Substitutions in a helical minibinder against Neuritin-A

The starting design is a 71-residue minibinder that lays two helices, joined by a loop, against the largely helical surface of Neuritin-A from Xenopus laevis. The structures and binding effects described here, however plausible, are computed and have not been measured.

Target sequence: TGKCDAVFKGLSDCMLTLGDKVANYPQDLEEKKNLDTICSYWDDFHVCTVTALADCQEGAADIWEKLKRQSKNLNIQGSLFELCPGS

Starting design: SAAEIRAGRRGLRPLFREIKRGLRYRAEELGDKDARILLELMILFEEELMDFFGRLAREEQEREEAAAAHN

In silico complex, binder last:
């Protein structure tokens, strides 16, 4: 279908936003504040990409579910899925 | 179309490259352990996203070829 043709602009916007945040990353943050900053970047990127993919053939949930599964399979120490709780 | 999906997929790669470059600098040059974790997740996300659109483009091309083959 053509539902996914427009998704690339949305994804590009999400990536440009994250890239800007990374480029302007604050210097000399304390360890806890540094994690909070990374968690904020990750959460904003997550929400942005889910929104951009919303109309694309039920792909959004599948991609993020696979990512979460792969992070566990590769034993990524302290994955953000675990370190960045919603509360 | 398959061609449009492939072009869009290709256009995302330099954006991923810029994000990873910034995170890698922080992880490797500044010792930022949190940036290292995000970098690794971004690498996985890129792989999953590229796989998704690759499959989608292949499926679309098969539909296009089937339609074209029906004379």

On the binder's first helix, Leu12, Leu15, Phe16, Ile19 and Leu23 follow a target helix from Phe8 to Val22. On its second, Leu38, Leu41, Met42 and Phe45 cover a nonpolar surface that includes target Trp42, Phe45, Trp64 and Leu80. Farther along, binder Phe52 meets target Ile63, and binder Phe53 meets target Val7, Phe8 and Leu11. Every substitution is made in the binder, and each mutant is compared with the template, the best design so far.

The first mutant combines p.Asp34Ser and p.Phe52Val and is predicted to bind about as well as the template. Near the start of the second helix, serine keeps the aspartate's hydrogen bond to the backbone of target Leu35 but loses the one to Asn34. Valine gives up target Cys56, gains Ala60 and still touches Gly59 and Ile63. The smaller residues apparently preserve enough contact, and the template stays as it is.

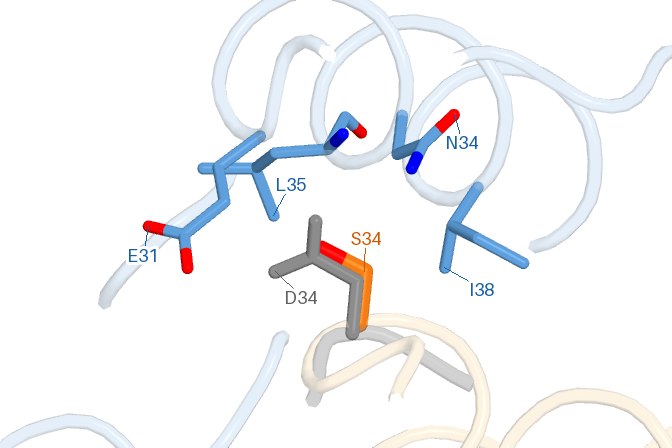
Substitution p.Asp34Ser near target Asn34, Leu35 and Ile38, with the old side chain gray, the new one orange and target residues blue. These views use one predicted model apiece and draw its polar contacts as dashes; some don't hold up in repeat predictions, and the text doesn't count them.

With p.Gly8Tyr and p.Arg55Thr, the modelled interface deteriorates. Tyrosine on the first helix rests against target Phe8, which glycine only grazed. Threonine on the second removes a positive charge near target Lys66 but makes no lasting contact. Both changes look reasonable, so the contacts do not explain the loss. Neither is kept.

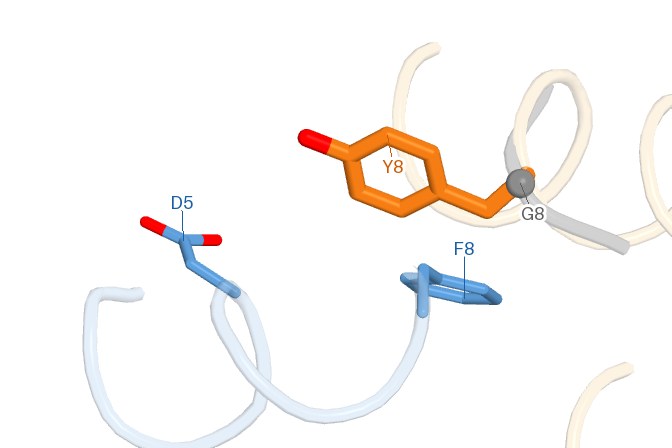
Substitution p.Gly8Tyr beside target Asp5 and Phe8.

The pair p.Leu38Ile and p.Phe53Leu is expected to reduce affinity greatly and is discarded. Isoleucine retains the leucine's target partners, Ile38, Trp42 and Leu80. At binder position 53, however, leucine reaches only target Phe8, losing Val7 and Leu11, and the first helix also sheds some packing. Loss of the broad aromatic ring is a likely cause, although the branching of isoleucine close to the backbone may contribute.

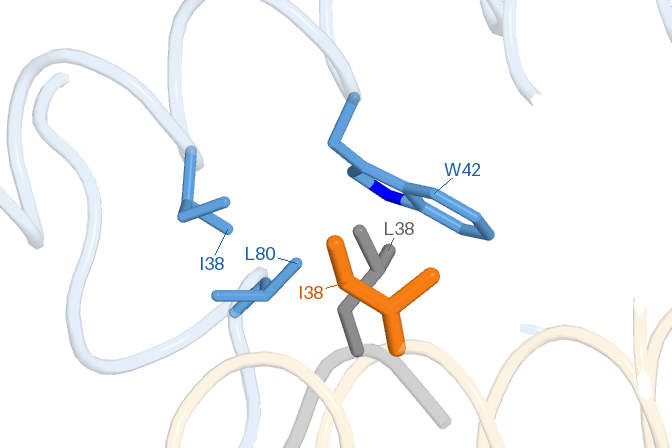
Substitution p.Leu38Ile with target Ile38, Trp42 and Leu80.

Together, p.Leu41His and p.Phe45Ile are computed to be neutral, and neither is carried forward. Histidine lies against target Trp42 and Leu80 as leucine did, adding contact with Ser79 and a hydrogen bond to the Leu80 backbone. Isoleucine loses the phenylalanine's contacts with target Thr49 and Ile63. A gain at one site may offset a loss at the other.

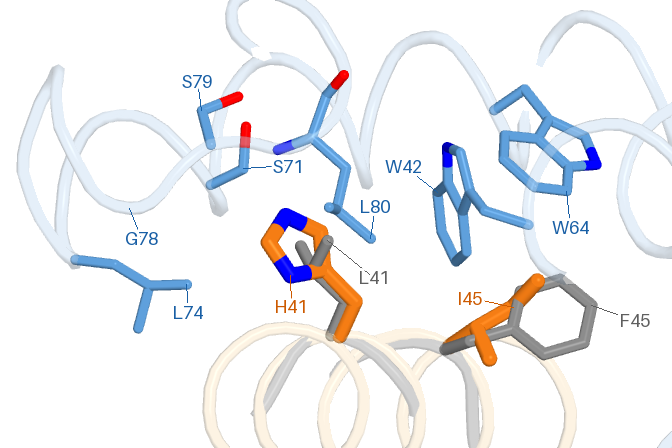
Substitutions p.Leu41His and p.Phe45Ile among target Trp42, Trp64, Ser79 and Leu80.

A mutant carrying p.Met42Ile and p.Glu48Gln shows little change in predicted affinity, so the template stands. In the middle of the second helix, isoleucine holds on to target Phe45 but lacks the methionine's reach to Leu18. Glutamine stays against target Lys66 and forms a hydrogen bond to Gln70, suggesting that a neutral amide can stand in for the acid.

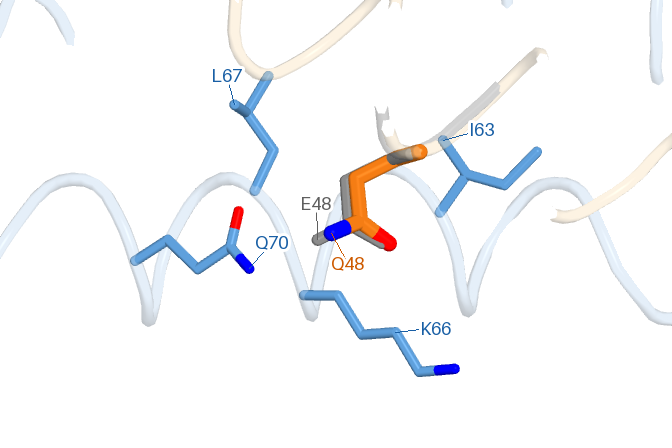
Substitution p.Glu48Gln near target Lys66 and Gln70.

Introducing p.Gly8Met and p.Glu48Tyr is predicted to diminish binding sharply, and both are dropped. Methionine makes fuller contact with target Phe8 than glycine does, and tyrosine extends beyond target Lys66 to Leu67 and Gln70. Meanwhile, binder Phe53 loses target Phe8. Both mutants that enlarge binder Gly8 fare badly, which hints at crowding there, but the tyrosine could also be responsible.

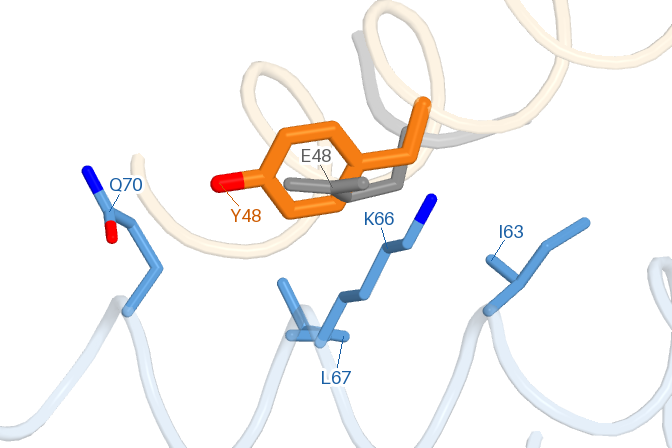
Substitution p.Glu48Tyr with target Lys66, Leu67 and Gln70.

The single substitution p.Asp32Asn is computed to be slightly favorable. In the binder's loop, aspartate formed a hydrogen bond to target Asn34, whereas asparagine bonds to target Tyr25 while still touching Asn34. An amide can donate as well as accept hydrogen bonds, which may suit this polar edge better than a carboxylate. This mutant becomes the template.

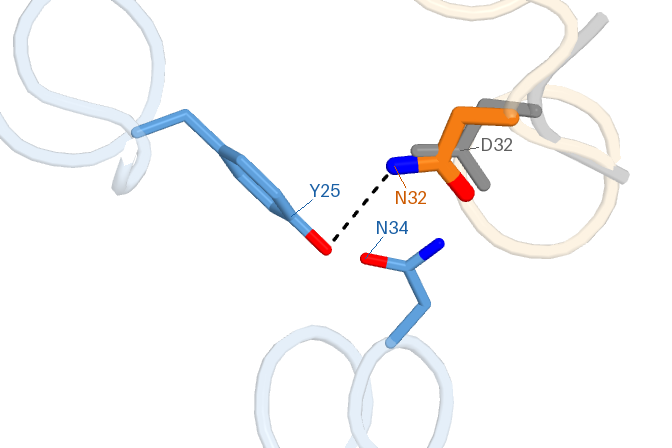
Substitution p.Asp32Asn beside target Tyr25 and Asn34.

Adding p.Ile37Leu and p.Met42Val leaves expected affinity about the same. Leucine keeps target Leu80 but loses Ile76, while the short valine only brushes target Leu18 and no longer reaches Phe45. The lost contacts seem to contribute little, and the template is unchanged.

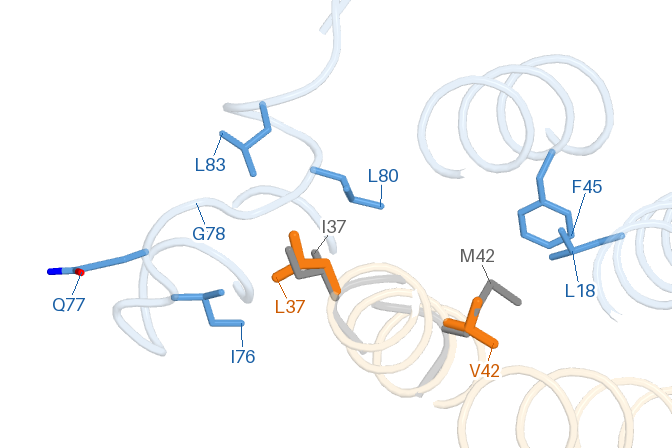
Substitutions p.Ile37Leu and p.Met42Val with target Leu18, Phe45, Ile76 and Leu80.

On its own, p.Ile37Tyr makes no clear difference to predicted binding and is not retained. Where isoleucine touched target Ile76 and Leu80, tyrosine spreads over Gln77, Gly78, Leu80 and Leu83 and forms a hydrogen bond to the Gln77 backbone. A wider footprint on this target loop and its adjoining helix does not by itself make a better design.

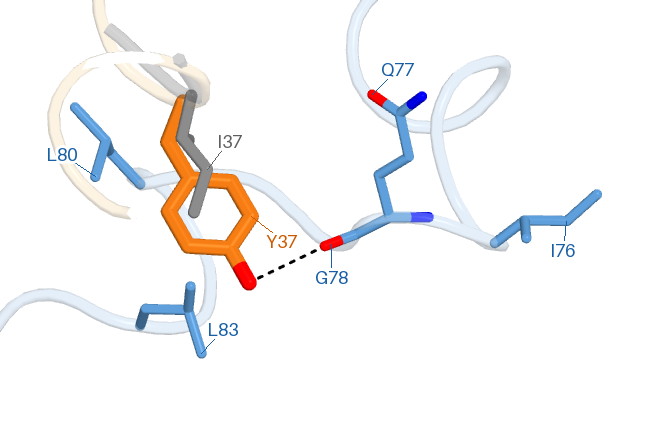
Substitution p.Ile37Tyr near target Gln77, Gly78, Leu80 and Leu83.

The combination of p.Arg26Leu and p.Leu41His is expected to enhance affinity and becomes the template. Leucine replaces arginine against target Tyr25, offering the ring an uncharged surface. Histidine keeps target Trp42 and Leu80, adds Ser71, Leu74 and Ser79, and again bonds to the Leu80 backbone. A ring with polar nitrogens plausibly suits this partly polar pocket. Histidine brought no net gain alongside p.Phe45Ile, however, and neither of the present substitutions is tested alone, so the credit belongs to the pair.

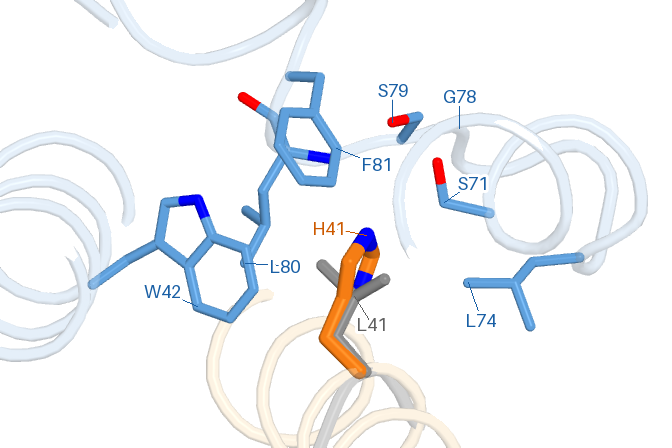
Substitution p.Leu41His among target Trp42, Ser71, Leu74, Ser79 and Leu80.

The p.Leu49Tyr mutant is predicted to bind worse and is set aside. Leucine on the second helix touched target Leu11, and tyrosine reaches Leu53 and Ile63 as well. These partners are all nonpolar, so the cost may come from fitting a larger ring among them or from burying a hydroxyl without a hydrogen bond.

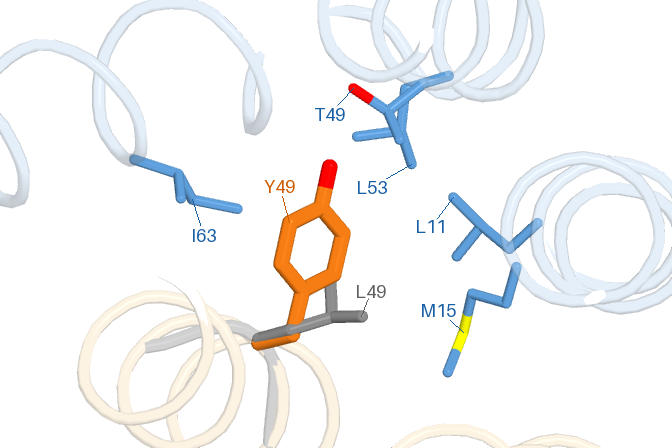
Substitution p.Leu49Tyr with target Leu11, Leu53 and Ile63.

With p.Ile19Val, the modelled interface neither improves nor deteriorates appreciably. Valine is one carbon smaller yet still reaches from the first helix to target Met15 and Leu18, which probably explains the tolerance. The template keeps isoleucine.

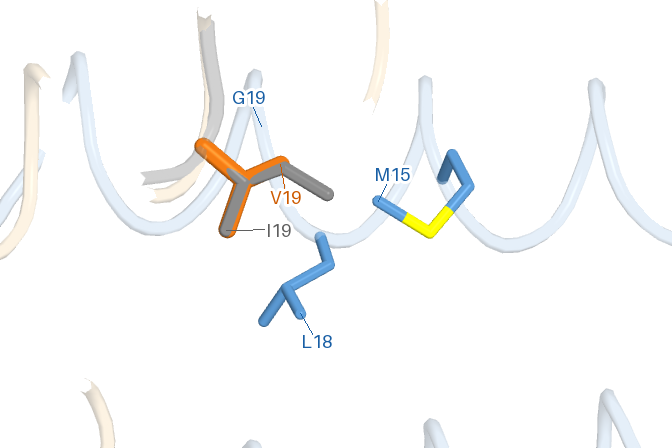
Substitution p.Ile19Val beside target Met15 and Leu18.

Tested alone, p.Phe52Val is computed to be roughly neutral and is not adopted. Valine maintains contact with target Ile63 but loses Cys56 and Gly59. In agreement with the first mutant, the ring at binder position 52 appears dispensable, in contrast to the large predicted loss in the mutant that included its neighbor, Phe53.

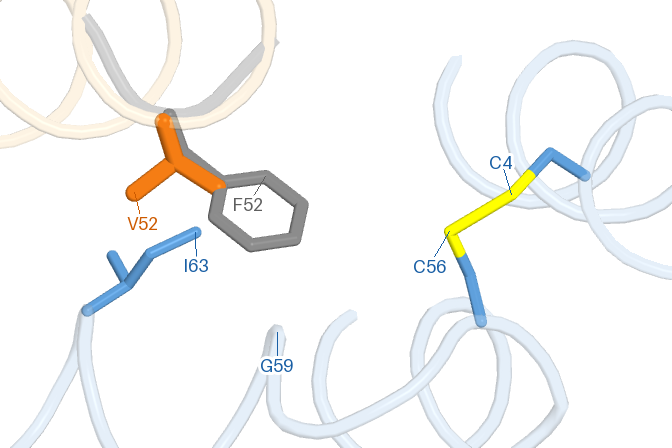
Substitution p.Phe52Val near target Cys56, Gly59 and Ile63.

Pairing p.Glu4Ala with p.Leu30Arg is predicted to boost binding slightly, and both enter the template. At one end of the first helix, alanine removes a negative charge close to target Asp5. At the other, arginine forms a hydrogen bond to the backbone of target Gln27, where leucine had no stable partner. Reduced repulsion, the new bond or both could account for the small gain.

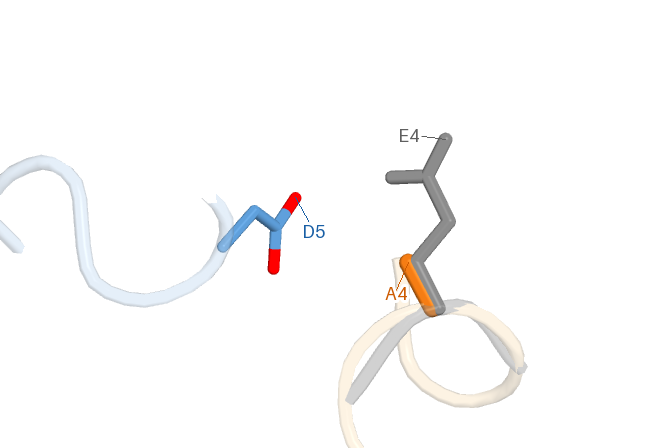
Substitution p.Glu4Ala beside target Asp5.

Expected affinity holds about level with p.Met42Trp and p.Glu48Gln, so neither is kept. Tryptophan adds target Met15 to the methionine's partners, Leu18 and Phe45, but binder Leu12 loses that same Met15. Glutamine preserves the hydrogen bond to target Gln70 that glutamate makes in this template. The packing seems to be redistributed with little net effect.

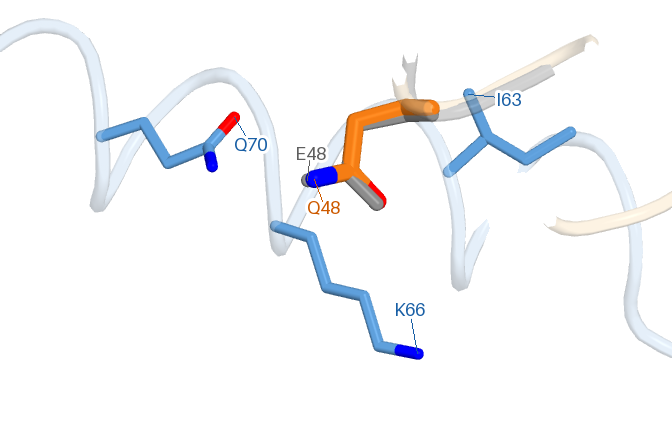
Substitution p.Glu48Gln with target Ile63, Lys66 and Gln70.

The substitutions p.Asp34Tyr and p.Ile37Arg are computed to be unfavorable together and are rejected. Tyrosine adds contacts with target Glu31 and Leu83 but forfeits the aspartate's bond to the Leu35 backbone. Arginine bonds to the backbone of target Gln77 and loses Leu83. The missing Leu35 bond may matter, since the tolerated serine at binder position 34 preserved it, though a charge beside target Leu80 could also be costly.

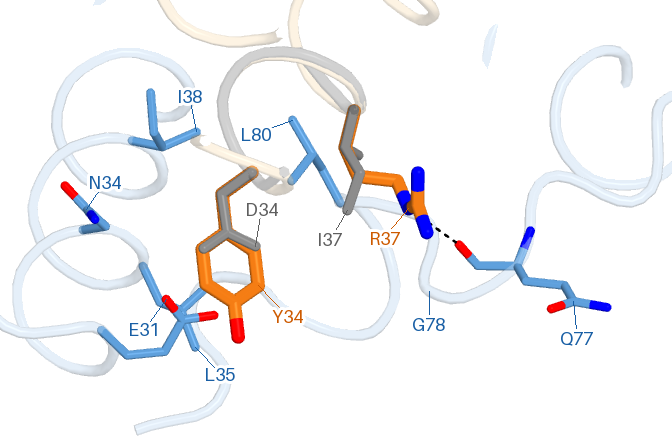
Substitutions p.Asp34Tyr and p.Ile37Arg among target Glu31, Leu35, Gln77 and Leu80.

A mutant with p.Asn32Thr and p.Leu56Ile is predicted to bind much as the template does and does not replace it. Threonine touches target Tyr25 and Asn34 without the asparagine's hydrogen bonds, while isoleucine, like leucine, meets target Cys4. Those loop bonds may be worth little, or new contacts from binder Ile5 and Arg36 may compensate.

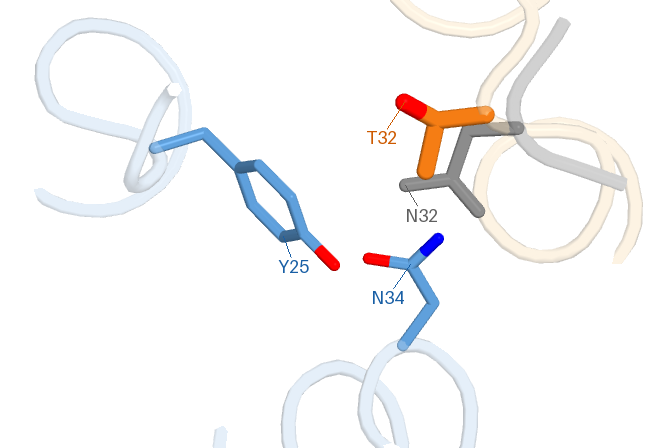
Substitution p.Asn32Thr near target Tyr25 and Asn34.

The best design of the series carries p.Glu4Ala, p.Arg26Leu, p.Leu30Arg, p.Asp32Asn and p.Leu41His. It is predicted to bind far better than the starting design, and its interface is modelled with confidence.

Final design: SAAAIRAGRRGLRPLFREIKRGLRYLAEERGNKDARILLEHMILFEEELMDFFGRLAREEQEREEAAAAHN

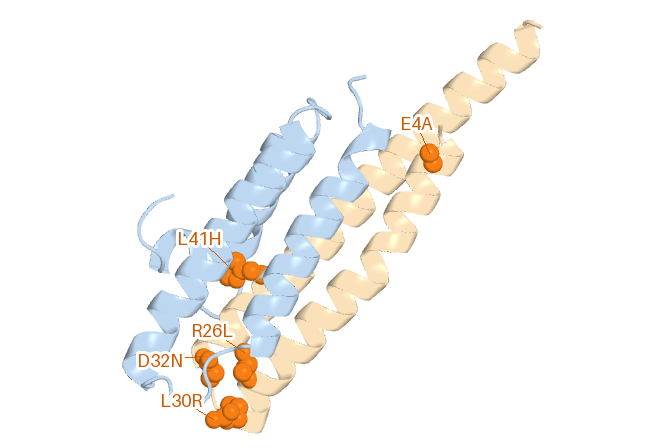
The whole final complex, with the target pale blue, the binder pale orange and side chains that differ from the start as orange spheres.

For this target, the predictions favor a nonpolar core with polar groups placed where they find partners. Binder Leu12, Leu15, Phe16 and Leu23, with isoleucine or valine at position 19, cover the target helix around Met15. Binder Leu38, Leu44, Phe45, Leu49 and Phe53 complete the core, and the paired substitutions argue for keeping leucine at 38 and an aromatic ring at 53. Histidine at 41, bonded to the backbone of target Leu80, is favored in combination with leucine at 26 against target Tyr25. Smaller predicted gains come from binder Asn32 and from Ala4 together with Arg30, while position 34 appears to suit a small polar residue that can bond to the target backbone.

Binder position 42 accepts nonpolar side chains of varied size, 37 accepts leucine or tyrosine, 48 glutamine and 52 valine, all without predicted benefit. The predictions disfavor tyrosine at 49. With less certainty, because these substitutions come in pairs, they also disfavor bulk at 8, tyrosine at 34 or 48, arginine at 37 and threonine at 55. Enlarging a side chain so that it touches more of the target is not enough to improve predicted binding.